Client: Our target, a glutaredoxin family protein from Bacillales, mixes lysines and glutamates with hydrophobic side chains and exposed backbone at one site. How can an antibody Fv cover the greasy parts while satisfying the polar ones?

Target: MENKKITVYFSDYCGHCANLKAWLTKKGVPFKAINTENPEVTKELKKRGVTAVPFTIIEDELTGEKDEIIGFNQKKFENICF

Starting design: VH: QVQLQESGPGLVKPSETLSLTCTVSGFDISFSHLHWVRQAPGKGLEWLGVIANFGETDYNTPFTSRLTISVDTSKNQFSLKLSSVTAADTAVYYCARGFAGYFAHWGQGTLVTVSS VL: EIVLTQSPDFQSVTPKEKVTITCRASQSVDSYLHWYQQKPDQSPKLLIKHADTLLSGIPSRFSGSGSGTDFTLTINSLEAEDAATYYCQQGEKSPLTFGQGTKLEIK

Folding the sequences together gives this model.
């Protein structure tokens, strides 16, 4: 089974966030999008040491293993998921 | 364990609406892209369309005016409605879970015959 | 729309032979080309994703190669249970499309 759970943290005025979401949509990759305008979300990300968006968490549904990507990194995403 | 199962009437009269339901388990339907694919007897596979996890749909060109795919997350179900059917719509209908444009999980398929 | 053309349409094959099936796309699909096996009265089964990545549980006698427009599925030493119809499918561009299929039978 090769399915991944994808969560994208984004901001409405982030050009790279819009590009990542558009690219995932075009490629038929399901994802959950979490808006960082929610202060609790921003607080949580800061605790993790994450200060930039887009920030992507990729979780293997079978093993629970997680990979993280900061920024729009198409090649890294393909390498982890494809 | 991921499972998909098609259900619905096996016989539909011409000009009526073909309606099928796919019941899913073993994965979060709200994090999924859900597809319908059909196969006429003795023929190849034909992609019909998809409903994305945000609720957006994308339908194969010949079906844009007749096809509706919808989801009910509270029931773990998504459905297909194909209006104005003819004998050409006789096929085995499969639901499938998609990821990045490929289908690793398929239902068993259900035969729908369009006949008077 | 991207048309996928498989070759051959049909092949009768002796066990232990090497089988090669080709898929040609009418325009580039990069590496977003996938291969399925379908046995009579069964749903399709994904064998290979992204041209060359074998799914878990698929025997190693199956392999895939290619990029762009020209792709190949290879069965290195055919087993009797490999008698089936094989489809390529592109995931690069909507509408998603399948090849017409290649039927393999055992002699």
């Amino acid at each position: 089974m090769e399915n991944k759970k994808i969560t994208v943290y984004f901001s409405d005025y982030c050009g790279h966030c819009a590009n990542l979401k558009a690219w995932l949509t075009k490629k038929g990759v399901p994802f959950k999008a979490i808006n960082t305008e929610n202060p609790e979300v921003t607080k949580e990300l800061k605790k993790r040491g994450v200060t930039a968006v887009p920030f992507t968490i990729i979780e293997d549904e079978l093993t629970g293993e997680k990979d993280e990507i900061i920024g729009f990194n198409q090649k890294k995403f393909e390498n982890i998921c494809f | 364990q991921v499972q998909l199962q098609e259900s619905g009437p096996g016989l539909v009269k011409p000009s009526e609406t073909l309606s099928l339901t796919c019941t899913v388990s073993g994965f979060d339907i709200s994090f999924s892209h859900l597809h319908w694919v059909r196969q006429a007897p003795g023929k190849g596979l034909e992609w019909l369309g998809v409903i994305a996890n945000f609720g957006e749909t994308d339908y194969n060109t010949p079906f844009t005016s007749r096809l509706t795919i919808s989801v009910d997350t509270s029931k773990n179900q998504f459905s297909l409605k194909l209006s104005s059917v003819t004998a050409a719509d006789t096929a085995v209908y499969y639901c499938a879970r998609g990821f990045a444009g490929y289908f690793a999980h398929w239902g068993q398929g259900t035969l729908v015959t369009v006949s008077s | 729309e991207i048309v996928l053309t498989q070759s051959p349409d049909f092949q009768s094959v002796t066990p232990k032979e090497k089988v090669t099936i080709t898929c040609r796309a009418s325009q580039s699909v990069d590496s977003y080309l996938h291969w399925y096996q379908q046995k009579p009265d069964q749903s399709p089964k994904l064998l290979i994703k992204h041209a060359d990545t074998l799914l878990s549980g698929i025997p190693s006698r199956f392999s895939g190669s290619g990029s762009g427009t020209d792709f190949t599925l290879t069965i290195n030493s055919l087993e009797a249970e490999d008698a089936a119809t094989y489809y390529c499918q592109q995931g690069e561009k909507s509408p998603l499309t399948f090849g017409q299929g290649t039927k393999l039978e055992i002699k």

Consultant: The structures and outcomes here all come from computation, with no assay behind them. H: and L: mark the antibody's heavy and light chains, target residues have no prefix, and numbering is sequential along each chain.

Client: Is the H:A100V candidate better, worse or the same as the starting design for binding?

Consultant: Far worse, by prediction. H:A100, in CDR-H3, makes a backbone-to-backbone hydrogen bond with G28 and rests against F82. The valine candidate has no reliably placed complex, so its contacts cannot explain the drop. Alanine stays.

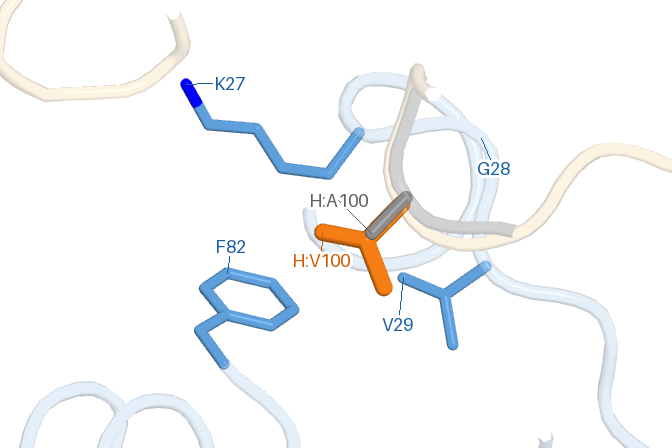
H:A100V laid onto the earlier design's pose, with the old side chain gray, the new one orange, and target K27, G28, V29 and F82 blue. The close-ups each come from a single predicted structure, whose polar contacts are dashed; only those that persist from model to model count as bonds in the text.

Client: Any binding benefit from H:G101K?

Consultant: Yes, a predicted benefit. This CDR-H3 glycine only grazes K27 and G28. Lysine lies against both and hydrogen-bonds to the backbone of K26. A side chain here probably fills unused space at the end of the target's helix. The mutation is kept.

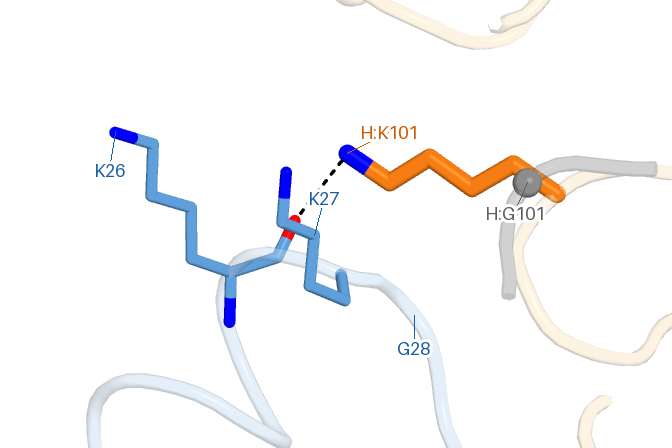
H:G101K with target K26, K27 and G28.

Client: If H:Y102R were built, would it beat the best design so far?

Consultant: Most likely, yes, and by a large predicted margin. Tyrosine at this CDR-H3 position hardly reaches E2. Arginine lies along E2, forms a salt bridge with it and hydrogen-bonds to the backbone of C81. Its long, positive side chain seems well suited to joining an acid and a backbone carbonyl. It carries forward.

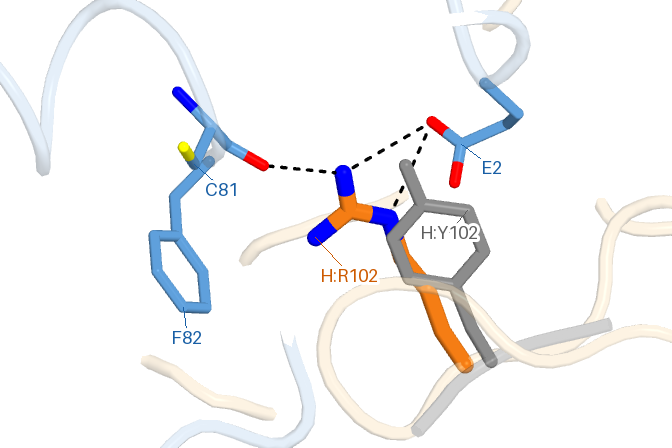
H:Y102R with target E2, C81 and F82.

Client: Would H:K101W bind better or worse than the best design so far?

Consultant: Better, in the predictions. Tryptophan keeps lysine's hydrogen bond to the K26 backbone and its contact with K27 and G28. The partners are unchanged, so the reason is an inference: a broad ring may cover them more fully, without putting positive charge beside the target's lysines. Tryptophan is kept.

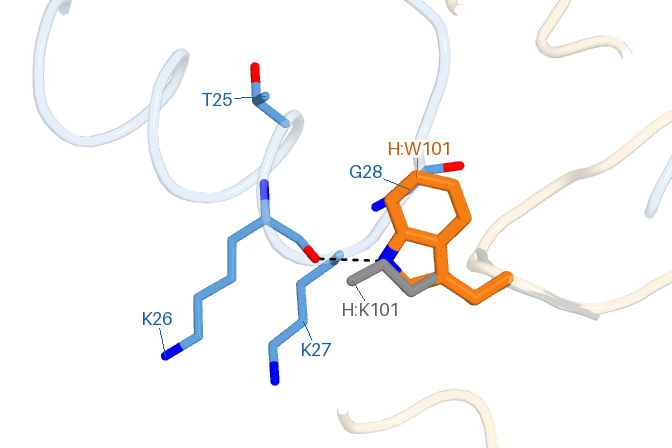
H:K101W with target T25, K26, K27 and G28.

Client: Is H:H33V better, worse or the same?

Consultant: Predicted binding is worse. H:H33, in CDR-H1, touches G28 and P30 and hydrogen-bonds to the G28 backbone. Valine retains only P30, and L:Y32 also loses its hydrogen bond to E78. A small branched side chain is probably a poor substitute for the flat, polar ring, so histidine stays.

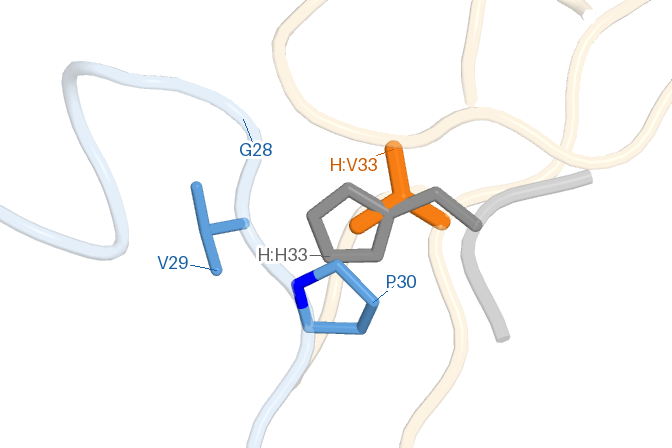
H:H33V with target G28, V29 and P30.

Client: Does binding gain anything from H:F54L?

Consultant: Yes, a gain is predicted. This CDR-H2 phenylalanine sits against target F31, which leucine only brushes. Elsewhere, H:D28 gains a backbone hydrogen bond to E61 and H:S30 a hydrogen bond to K32, while H:H33 loses its bond to G28. Less bulk may let the neighbouring CDR-H1 settle differently. Leucine carries forward.

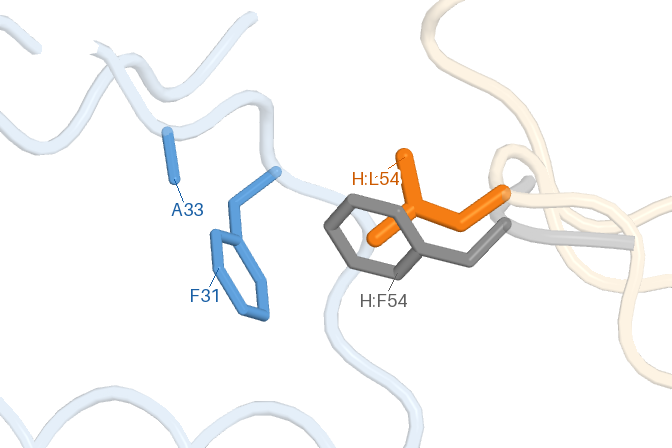
H:F54L with target F31 and A33.

Client: Assuming L:Y32N were built, would it outdo the best design so far?

Consultant: Probably not; they are predicted to be even. L:Y32, in CDR-L1, hydrogen-bonds to K27 and E78 and leans on K27 and F82. The shorter asparagine only skims K27 and F82, which suggests that the tyrosine's contacts add little overall. The mutation is not kept.

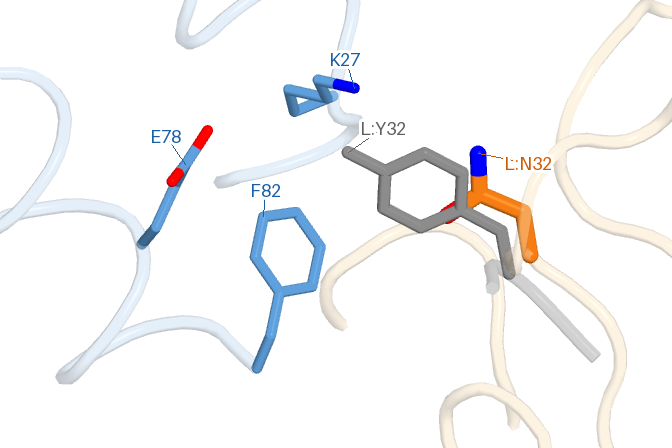
L:Y32N with target K27, E78 and F82.

Client: Would the H:H105Y candidate bind better or worse?

Consultant: Neither; it is modelled as about the same. Histidine at this end of CDR-H3 makes glancing contact with E2 and N3. Tyrosine reaches N3 and hydrogen-bonds to it, but that bond may merely replace one with water. Histidine remains.

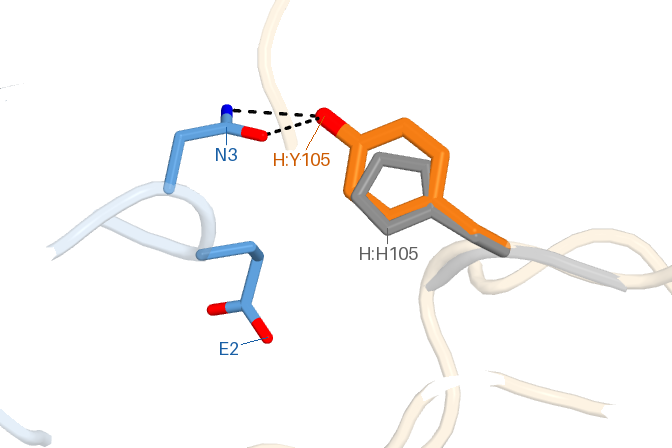
H:H105Y with target E2 and N3.

Client: On the best design so far, is H:A100V better, worse or the same?

Consultant: About the same, by prediction. Valine preserves alanine's backbone bond with G28 and its contact with F82. The same mutation is very costly in the starting design, so its effect depends on its surroundings. Perhaps the mutations now present steady the interface enough to accommodate it, though none can be singled out. Alanine stays.

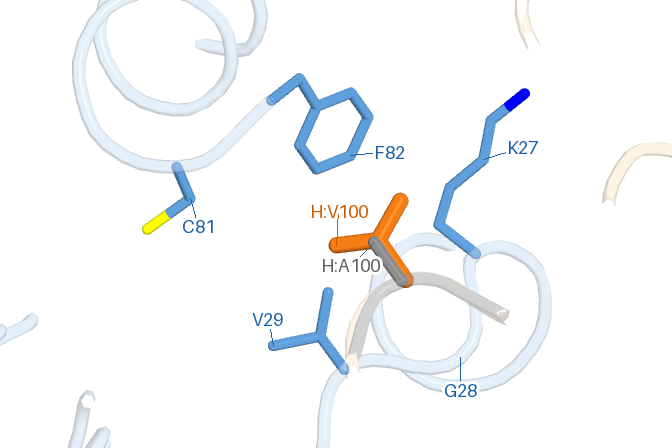
H:A100V with target K27, G28, V29, C81 and F82.

Client: Any benefit from H:F31W?

Consultant: No predicted benefit, and no harm. H:F31, in CDR-H1, lies against K5 and K32, whose long carbon chains can suit an aromatic ring. Tryptophan also reaches I6, but H:D28 loses its salt bridge with K5 and its backbone bond to E61. These changes may cancel, and phenylalanine remains.

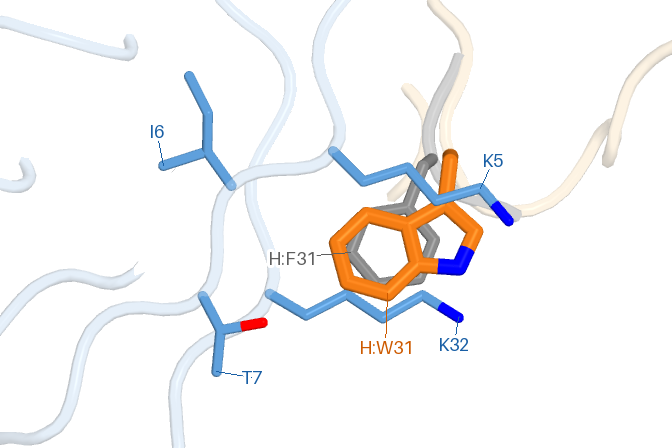
H:F31W with target K5, I6, T7 and K32.

Client: If H:H33I were built, would it beat the best design so far?

Consultant: Probably not; it is expected to fall short. Isoleucine touches G28 and P30, as histidine does, but H:D28 loses its links to K5 and E61, and H:S30 its bond to K32. Histidine's own bond to G28 is already absent, so that bond cannot explain both the valine and isoleucine results. More likely its ring helps seat the loop. Histidine stays.

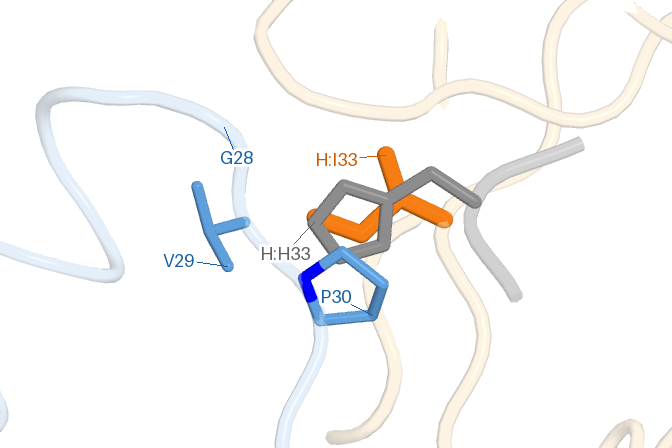
H:H33I with target G28, V29 and P30.

Client: Would H:R97P bind better or worse?

Consultant: Worse, according to the predictions. H:R97, at the base of CDR-H3, forms a salt bridge with E61 and a hydrogen bond with N3. Proline makes no lasting contact, and the H:D28 salt bridge with K5 also goes. Losing the charge probably hurts, and proline may constrain the loop as well. Arginine is retained.

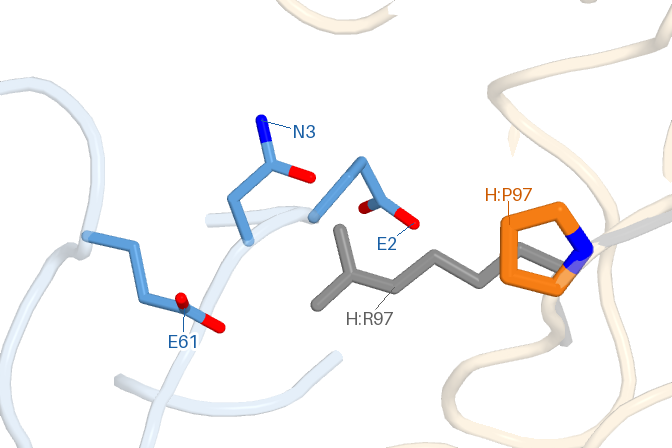
H:R97P with target E2, N3 and E61.

Client: Is the L:Y32L candidate better, worse or the same?

Consultant: Computed binding is about the same. Leucine gives up tyrosine's contacts with K27, E78 and F82, and CDR-H3 loses some packing, while framework residue L:K49 gains a hydrogen bond to the F82 backbone. The interface seems able to adjust without this ring. With no gain, tyrosine stays.

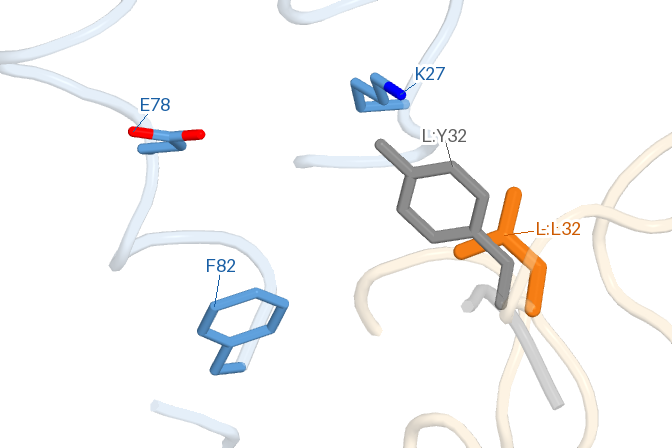
L:Y32L with target K27, E78 and F82.

Client: Any binding benefit from H:L54V?

Consultant: Neither benefit nor harm is predicted. Valine, like leucine, only just meets target F31. That fits the idea that this position does well with less bulk than phenylalanine and needs little direct contact. Leucine remains.

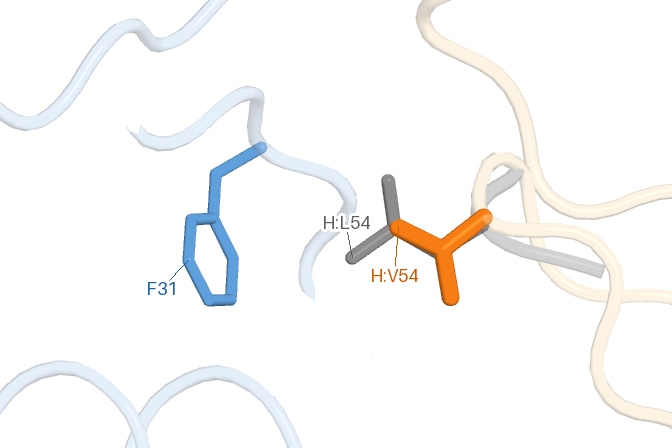
H:L54V with target F31.

Client: Assuming L:Y32R were built, would it beat the best design so far?

Consultant: Probably not; the predictions put them level. Arginine loses tyrosine's hydrogen bonds and packing and brings a positive charge close to K27. Elsewhere, H:R102 gains a bond to the F82 backbone, H:R97 loses its bond to N3, and H:F99 trades some partners. The contacts do not clearly explain why the like charge is tolerated. Tyrosine stays.

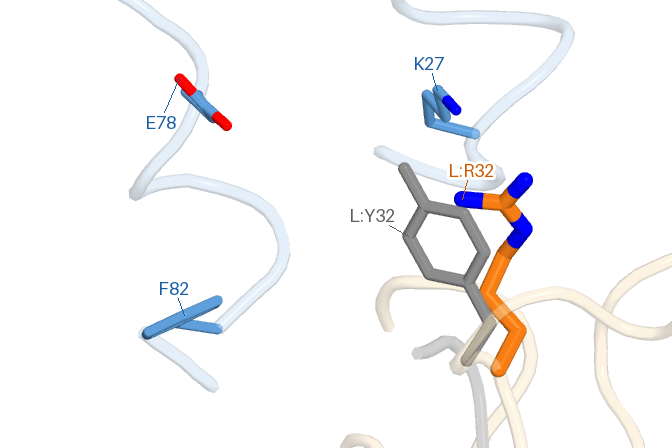
L:Y32R with target K27, E78 and F82.

Client: Which candidate is best overall?

Consultant: The one combining H:F54L, H:G101W and H:Y102R. It is predicted to bind far better than the start, with a confidently modelled interface.

Final design: VH: QVQLQESGPGLVKPSETLSLTCTVSGFDISFSHLHWVRQAPGKGLEWLGVIANLGETDYNTPFTSRLTISVDTSKNQFSLKLSSVTAADTAVYYCARGFAWRFAHWGQGTLVTVSS VL: EIVLTQSPDFQSVTPKEKVTITCRASQSVDSYLHWYQQKPDQSPKLLIKHADTLLSGIPSRFSGSGSGTDFTLTINSLEAEDAATYYCQQGEKSPLTFGQGTKLEIK

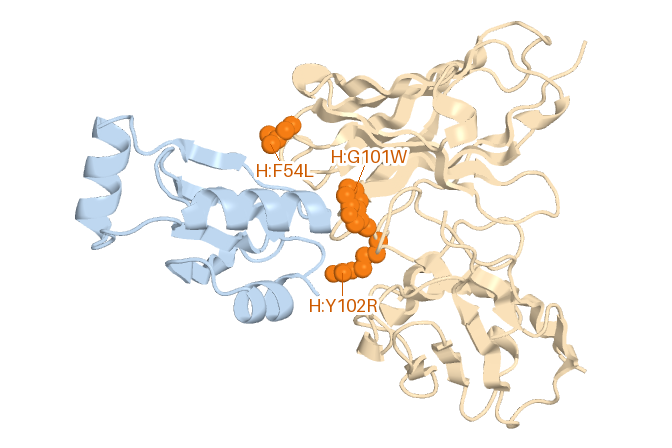
The whole final complex, with the target pale blue, the binder pale orange and the side chains that differ from the start as orange spheres.

Client: So what does this target want from a binder?

Consultant: The predictions favor a CDR-H3 that combines hydrophobic contact with arginines facing the acids: H:R97 at E61 and H:R102 at E2. Between them, H:F99 covers K4, I6, V29, P30 and C81, although no mutation tests it, and H:A100 pairs with the G28 backbone. Beside K26 and K27, they favor a large side chain that donates a hydrogen bond, with H:W101 ahead of lysine and lysine ahead of glycine.

Around that loop, they favor histidine at H:33 and a modest aliphatic side chain, leucine or valine, at H:54. L:32, H:31 and H:105 tolerate the replacements tried, without gain. They argue against valine or isoleucine at H:33 and proline at H:97, and for caution with valine at H:100, which is neutral in one setting and very damaging in another.